# Designing a minibinder against biotin carboxyl carrier protein

The target is the biotin carboxyl carrier protein of acetyl-CoA carboxylase from the PVC group.

Target sequence: MAESPTGSSGEQPDPDNVRRIHRLVRMMQQYDLTAIDLVEGATKIRLRRRTEPALPAPPPPHPALPAPPPPAATLPGPSAAPAPPAPAEANGTFIESPMVGTFYQSGSPDAPAFVAVGMTIRPETTVCIIEAMKVFTEIPAGVSGKVAEILVQDKQPVEFGQPLFRVEQG

Starting binder: GIVETFILTVDITFPDGTRARMRAPMPRADGGLSERAVRRRQLRIRREMMRIFAERARRADEPVRVRLRIRRIRHRLRRHQ

Co-folded model of the target and the binder:
Amino acid sequence: MAESPTGSSGEQPDPDNVRRIHRLVRMMQQYDLTAIDLVEGATKIRLRRRTEPALPAPPPPHPALPAPPPPAATLPGPSAAPAPPAPAEANGTFIESPMVGTFYQSGSPDAPAFVAVGMTIRPETTVCIIEAMKVFTEIPAGVSGKVAEILVQDKQPVEFGQPLFRVEQG
Amino acid sequence: GIVETFILTVDITFPDGTRARMRAPMPRADGGLSERAVRRRQLRIRREMMRIFAERARRADEPVRVRLRIRRIRHRLRRHQ
């Protein structure tokens, strides 16, 4: 009745990690994520979703999963909600706040602003931070162009959908 | 024609140095995907990540930082597809 401890639990991480990995795997499936990387102290977890191209049985003729309904995904009444005064500024493309929170133009009080009027930006360019519930979220521009106008002030509360920047394309 | 695919990335950095990064392709959309739809999915991923790490975020003495990135990849689908 000797040695059994190592053999029986050799590959088992601690329970908190197992539970976390299960939740991450569920999230990968639910949101169709392809990769999750986590670095926590000395621990690194890398999850990759491998879609085995197993030759599934003869292709079932399109299960009707995507067929029925383009419209049901957008629950809100289709024509009622979005009648906002979005185009307050002329014919620019606007970068709108994707969430309610507080607008910050820089990453820290001592840092320069992410963008300024006249600056050329790309879709991956960070243009601001919106803070909500102690979470600072850096917002990418999502469009290319030149910043024509900044429509909000540093530390100003903003609402979902509120225009923050006007961008001229071109 | 040309088909665009978006790669969404959500990066979370906690004040204790813990970092999490998630990547997802946006489903293909013929004729181009709405920027708002891409952003909406990105924010849902952010919300779920914050739920998974809610206890750590609650214990943080400093703000948690989230970075949202979108990468556009263009593919040419000739008559092969």
């Amino acid at each position: 009745m000797a040695e059994s401890p190592t053999g029986s639990s050799g590959e088992q991480p601690d329970p908190d990690n197992v539970r976390r990995i299960h939740r991450l795997v569920r999230m990968m499936q639910q949101y169709d994520l392809t990769a999750i990387d986590l670095v926590e102290g000395a621990t690194k977890i890398r999850l990759r979703r491998r879609t085995e191209p197993a030759l599934p049985a003869p292709p079932p003729p399109h299960p009707a999963l995507p067929a029925p309904p383009p419209p049901a995904a957008t629950l809100p009444g289709p024509s009622a909600a979005p009648a906002p005064p979005a185009p307050a500024e002329a014919n620019g493309t606007f970068i709108e706040s994707p969430m309610v929170g507080t607008f910050y133009q820089s990453g820290s009080p001592d840092a320069p602003a992410f963008v300024a009027v006249g600056m050329t930006i790309r879709p991956e360019t960070t243009v601001c931070i919106i803070e909500a519930m102690k979470v600072f979220t850096e917002i990418p521009a999502g469009v290319s162009g030149k910043v024509a106008e900044i429509l909000v002030q540093d530390k100003q509360p903003v609402e979902f959908g509120q225009p923050l920047f006007r961008v001229e394309q071109g | 024609g040309i088909v665009e695919t978006f790669i969404l990335t959500v990066d979370i950095t906690f004040p204790d140095g813990t970092r999490a990064r998630m990547r997802a392709p946006m489903p293909r959309a013929d004729g181009g995907l709405s920027e708002r739809a891409v952003r909406r999915r990105q924010l849902r991923i952010r919300r779920e990540m914050m739920r998974i790490f809610a206890e750590r975020a609650r214990r943080a003495d400093e703000p948690v930082r989230v970075r949202l990135r979108i990468r556009r990849i263009r593919h040419r689908l000739r008559r092969h597809q």

All structures and binding changes here are computational predictions, not observations.

## E48M+R65G

The binder's Glu48 lies against target Met27 and Tyr31, hydrogen-bonding to the tyrosine. Its Arg65 rests on target Phe136 and bonds to the Gly107 backbone. Put simply, this pair is predicted to make the binder stick far less tightly, and no reliable pose emerges. Methionine cannot replace the carboxylate's hydrogen bond, and glycine has no side chain and favors strands poorly, so either could be responsible.

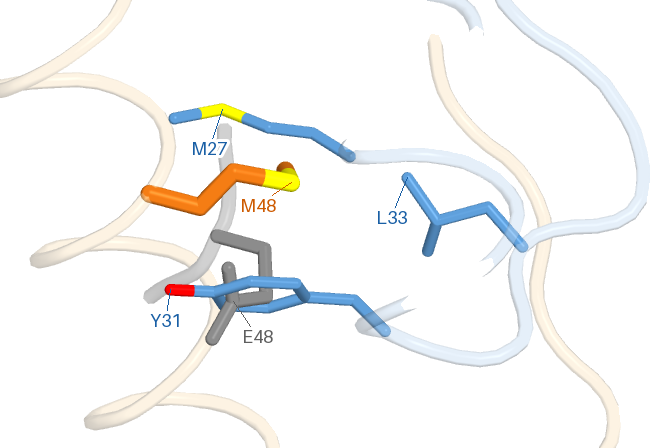
E48M near target Met27, Tyr31 and Leu33, with the old side chain gray, the new one orange and target residues blue. In every panel, a dashed line is a polar contact in that particular model; the text follows the consensus of the predictions, so the two can differ.

## A24V+R39K

Binder Ala24 touches target Leu33, and binder Arg39 leans on target Pro98. Following these changes, predicted binding is greatly reduced, again without a trustworthy pose. Valine may crowd the site, or lysine may lack arginine's flat packing surface; this mutant cannot separate the two.

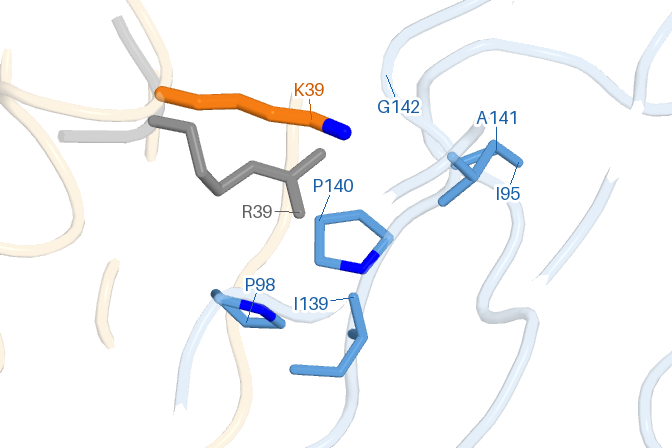
R39K near target Ile95, Pro98, Ile139 and Pro140.

## P27R+A57V+R58E

None of these binder residues makes lasting contact with the target. Per the model, the trio probably enhances recognition, and it becomes the current lead. Val57 brushes target Met133, Lys134 and Val135, Glu58 makes a backbone hydrogen bond to Lys134, and Arg27 has no regular partner. Swapping positive for negative charge near a lysine plausibly helps, though no change is tested alone.

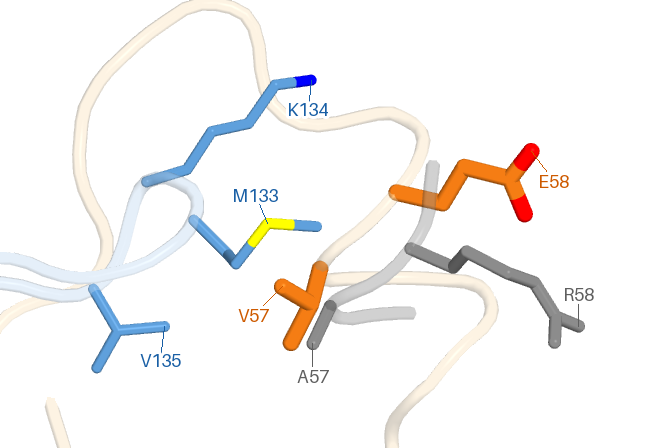
A57V and R58E beside target Met133, Lys134 and Val135.

## P25E+L43V+H75Q

Binder Pro25 rests on target Thr34, binder Leu43 rests on target Pro98, and His75 is out of contact. Judged against the current lead, this mutant's predicted hold is neither firmer nor looser, so the lead stays.

The pose does move. Glu25 forms backbone hydrogen bonds with target Thr34 and Ala35, and binder Arg21 switches its backbone pairing from target Asp37 to Val39. Val43 touches target Pro98 and Phe160, while Gln75 touches nothing. Gains and losses may cancel.

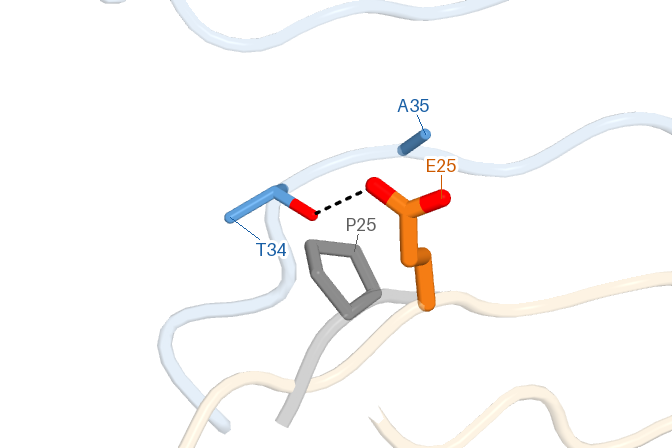
P25E beside target Thr34 and Ala35, with the old binder overlaid on the new pose.

## P25V+M26R

Binder Pro25 contacts target Thr34, while its neighbor Met26 has no consistent partner. No effect on affinity is expected, and neither change is kept. Val25 simply takes over the Thr34 contact, and Arg26 only grazes target Asp32, which may be too little to matter.

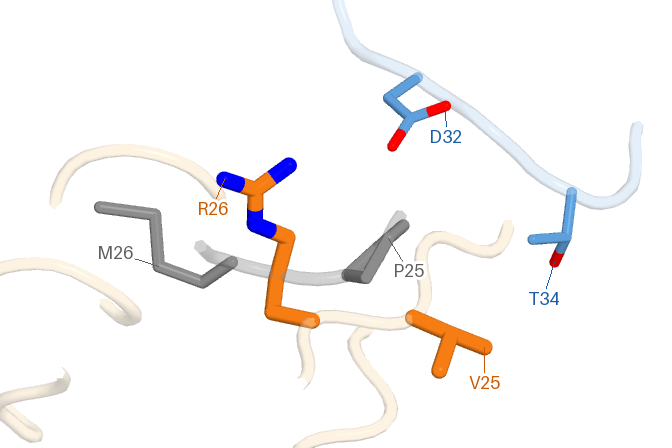
P25V and M26R near target Asp32 and Thr34.

## R21Y+A60S+H75T

Binder Arg21 pairs through its backbone with target Asp37, Ala60 makes a backbone hydrogen bond to target Lys134, and His75 is free. In short, the mutant is predicted to stick less tightly and is dropped. Both backbone interactions survive, and Tyr21 also lies against Asp37. Losing a positive charge beside that aspartate may hurt, but the contacts single out no cause.

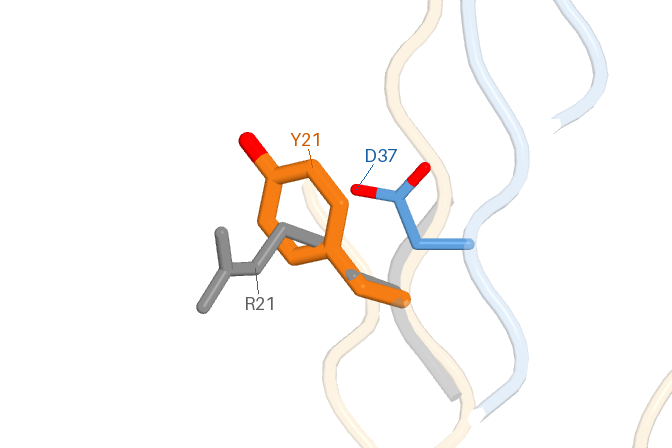
R21Y beside target Asp37.

## P25V

Here only binder Pro25, against target Thr34, changes. Predicted binding is enhanced, and this becomes the current lead.

The strand slips into the register seen with Glu25. Val25 pairs with the backbone of target Thr34 and Ala35, and binder Arg21 pairs with target Val39. Proline lacks an amide hydrogen, so replacing it probably lets the strand pairing extend, and valine suits strands well. Both earlier Pro25 replacements were neutral, so their accompanying changes may have masked the benefit.

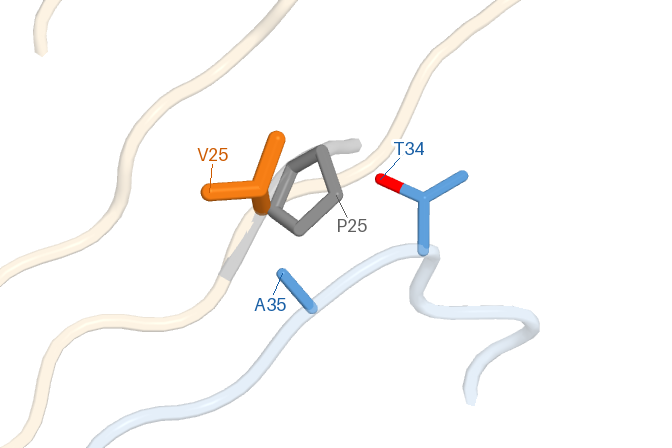
P25V beside target Thr34 and Ala35, with the old binder overlaid on the new pose.

## E48D

Binder Glu48 now forms a salt bridge with target Arg23 and touches Met27. According to the model, shortening it probably leaves recognition intact, and the lead is unchanged. Asp48 keeps Met27 and trades the salt bridge for a hydrogen bond to target Tyr31. Either acid seems able to find a polar partner here.

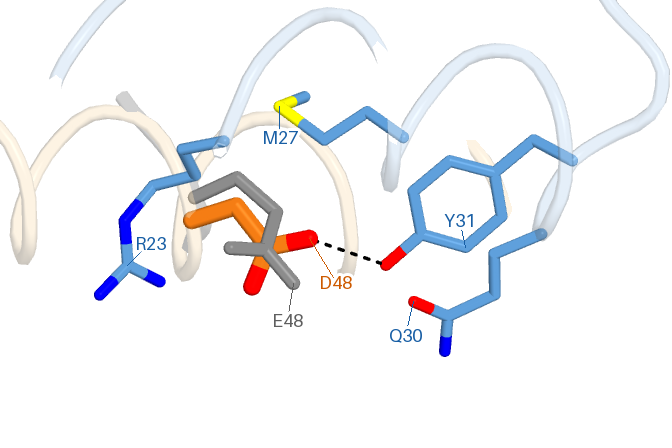
E48D among target Arg23, Met27, Gln30 and Tyr31.

## R27E+R51S

Binder Arg27 skims target Thr34, while binder Arg51 presses against target Arg23, positive against positive. Compared with the current lead, the predicted hold is firmer, and both changes carry forward. Glu27 settles onto Thr34, and Ser51 hydrogen-bonds to that target arginine. Replacing repulsion with hydrogen bonding is an attractive explanation, although Glu27 may contribute too.

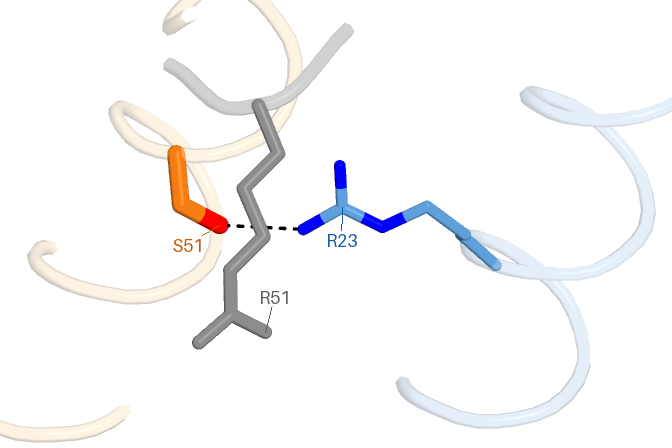
R51S beside target Arg23.

## I52V+V66I+I70L

Binder Ile52 contacts target Arg20, Arg23 and Leu24. Binder Val66 sits on target Val135 and Thr137, and Ile70 on target Pro123 and Pro140. The expected effect on affinity is negligible, so the lead stands. Val52 retains only Arg20, Ile66 preserves its packing and strand pairing, and Leu70 moves to target Gly142. These conservative hydrophobic swaps appear tolerable, at least together.

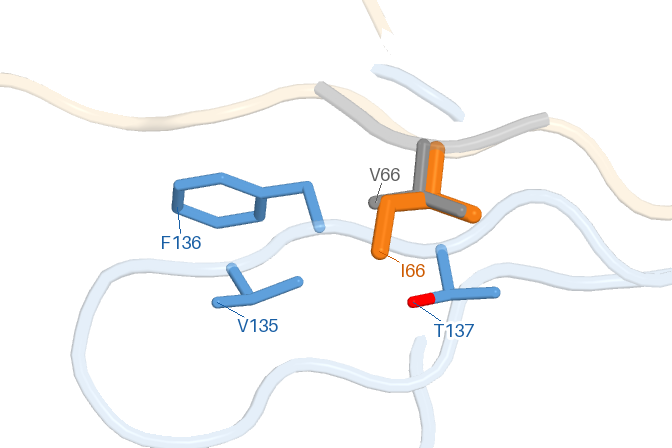
V66I beside target Val135, Phe136 and Thr137.

## L43M

Binder Leu43 nestles against target Glu96, Pro98 and Phe160. Simply put, methionine is predicted to make the binder stick much less tightly, and it is discarded. Met43 keeps Pro98 and Phe160 but loses Glu96, and binder Met22 comes away from target Leu24 and Met27. Leucine's branched shape probably fits better than a flexible, unbranched chain.

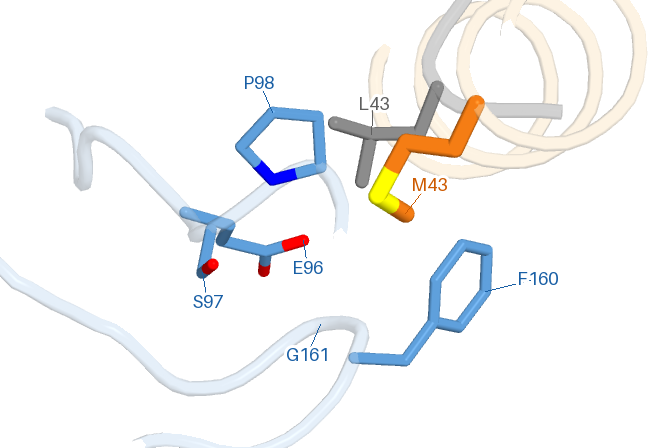
L43M near target Glu96, Pro98 and Phe160.

## R47K

Binder Arg47 lies against target Phe160. With lysine there, predicted binding is reduced, so arginine stays. Lys47 has no persistent contact. Since the charge is unchanged, arginine's reach and flat guanidinium group, well suited to an aromatic ring, are the likely difference.

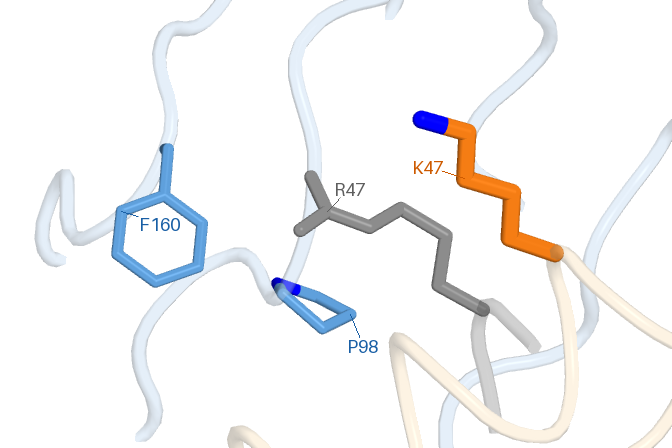
R47K near target Pro98 and Phe160.

## L43V+R65A+R67K

Binder Leu43 touches target Glu96, Pro98 and Phe160, while binder Arg65 and Arg67 form salt bridges with target Glu138. The model says this combination probably impairs recognition severely, and it is not kept. Val43 loses Glu96, Ala65 merely grazes target Phe136, and Lys67 touches Glu138 without a salt bridge. L43V appeared earlier in a neutral mutant, which points toward the lost salt bridges, though that was in a different background.

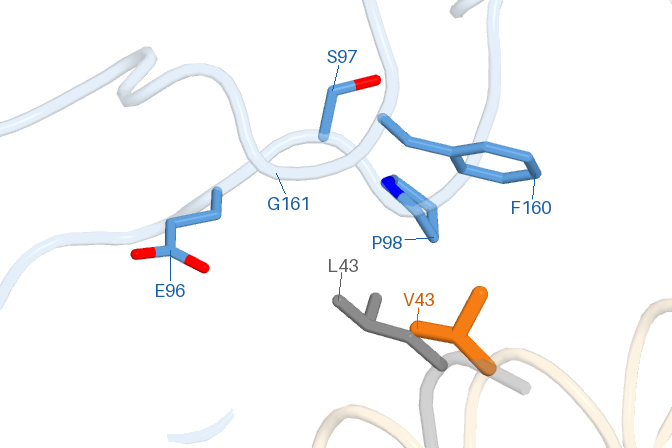
L43V near target Glu96, Pro98 and Phe160.

## R41I+L43K+M49S

Binder Arg41 rests on target Tyr31, Leu43 occupies the target's Pro98 patch, and Met49 lightly touches target Met27. Against the current lead, the predicted hold is far looser, so all three are dropped. Ile41 still meets Tyr31, but Lys43 and Ser49 lose contact. A charged lysine probably suits the largely nonpolar patch poorly, though the other changes may share the blame.

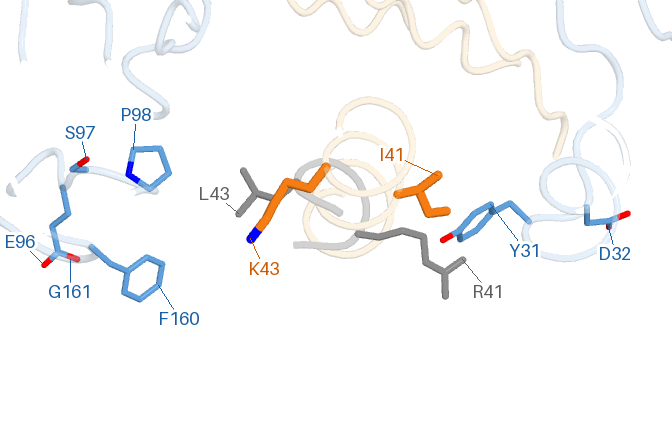
L43K and R41I with target Tyr31, Asp32, Glu96, Pro98 and Phe160.

## R69Y

Binder Arg69 makes only glancing contact with target Pro140. The predicted effect on affinity is detrimental, and the lead is retained. Tyr69 finds no stable partner, and binder Leu43 loses target Glu96. So marginal a starting contact does not readily explain the decline.

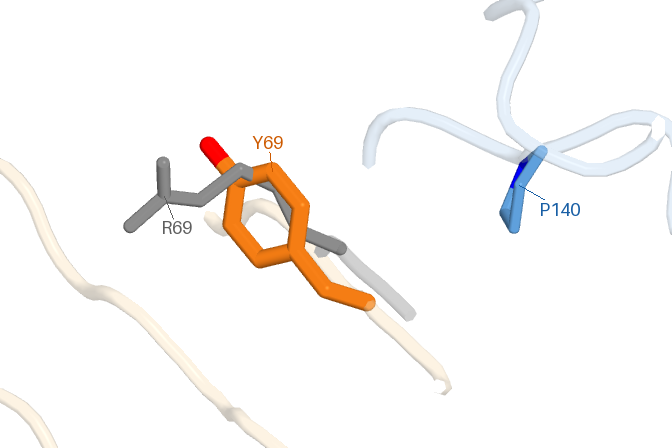
R69Y near target Pro140.

## The best design and what this target wants

The best design carries P25V+P27E+R51S+A57V+R58E and is predicted to bind far better than the starting binder.

Final binder: GIVETFILTVDITFPDGTRARMRAVMERADGGLSERAVRRRQLRIRREMMSIFAERVERADEPVRVRLRIRRIRHRLRRHQ

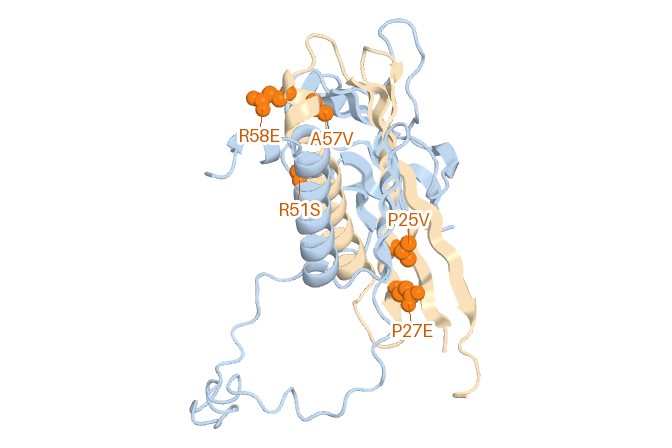
The final complex, with the target pale blue, the binder pale orange and side chains that differ from the start as orange spheres.

The predictions favor a binder that pairs with two target strands and lays a helix across the neighboring surfaces. Binder positions 21 to 25 pair with the target stretch from Thr34 to Val39, preferring valine to proline at 25. Binder Val64, Val66 and Leu68 pair along target Lys134 to Glu138, with arginines at 65 and 67 facing Glu138.

On the binder's helix, the predictions favor leucine at 43 against target Pro98 and Phe160, arginine at 47 against Phe160, and an acid at 48 near target Met27 and Tyr31. They also favor a small polar residue at 51 beside target Arg23, and valine and glutamate at 57 and 58 near target Lys134, although these were only tested in combinations. Binder positions 52, 66 and 70 accept similar hydrophobic residues.

The model argues against placing positive charge beside target Arg23, giving up the Glu138 salt bridges, or putting tyrosine at binder position 69. Nor should swaps be assumed safe because they look conservative: L43M and R47K each weaken predicted binding on their own.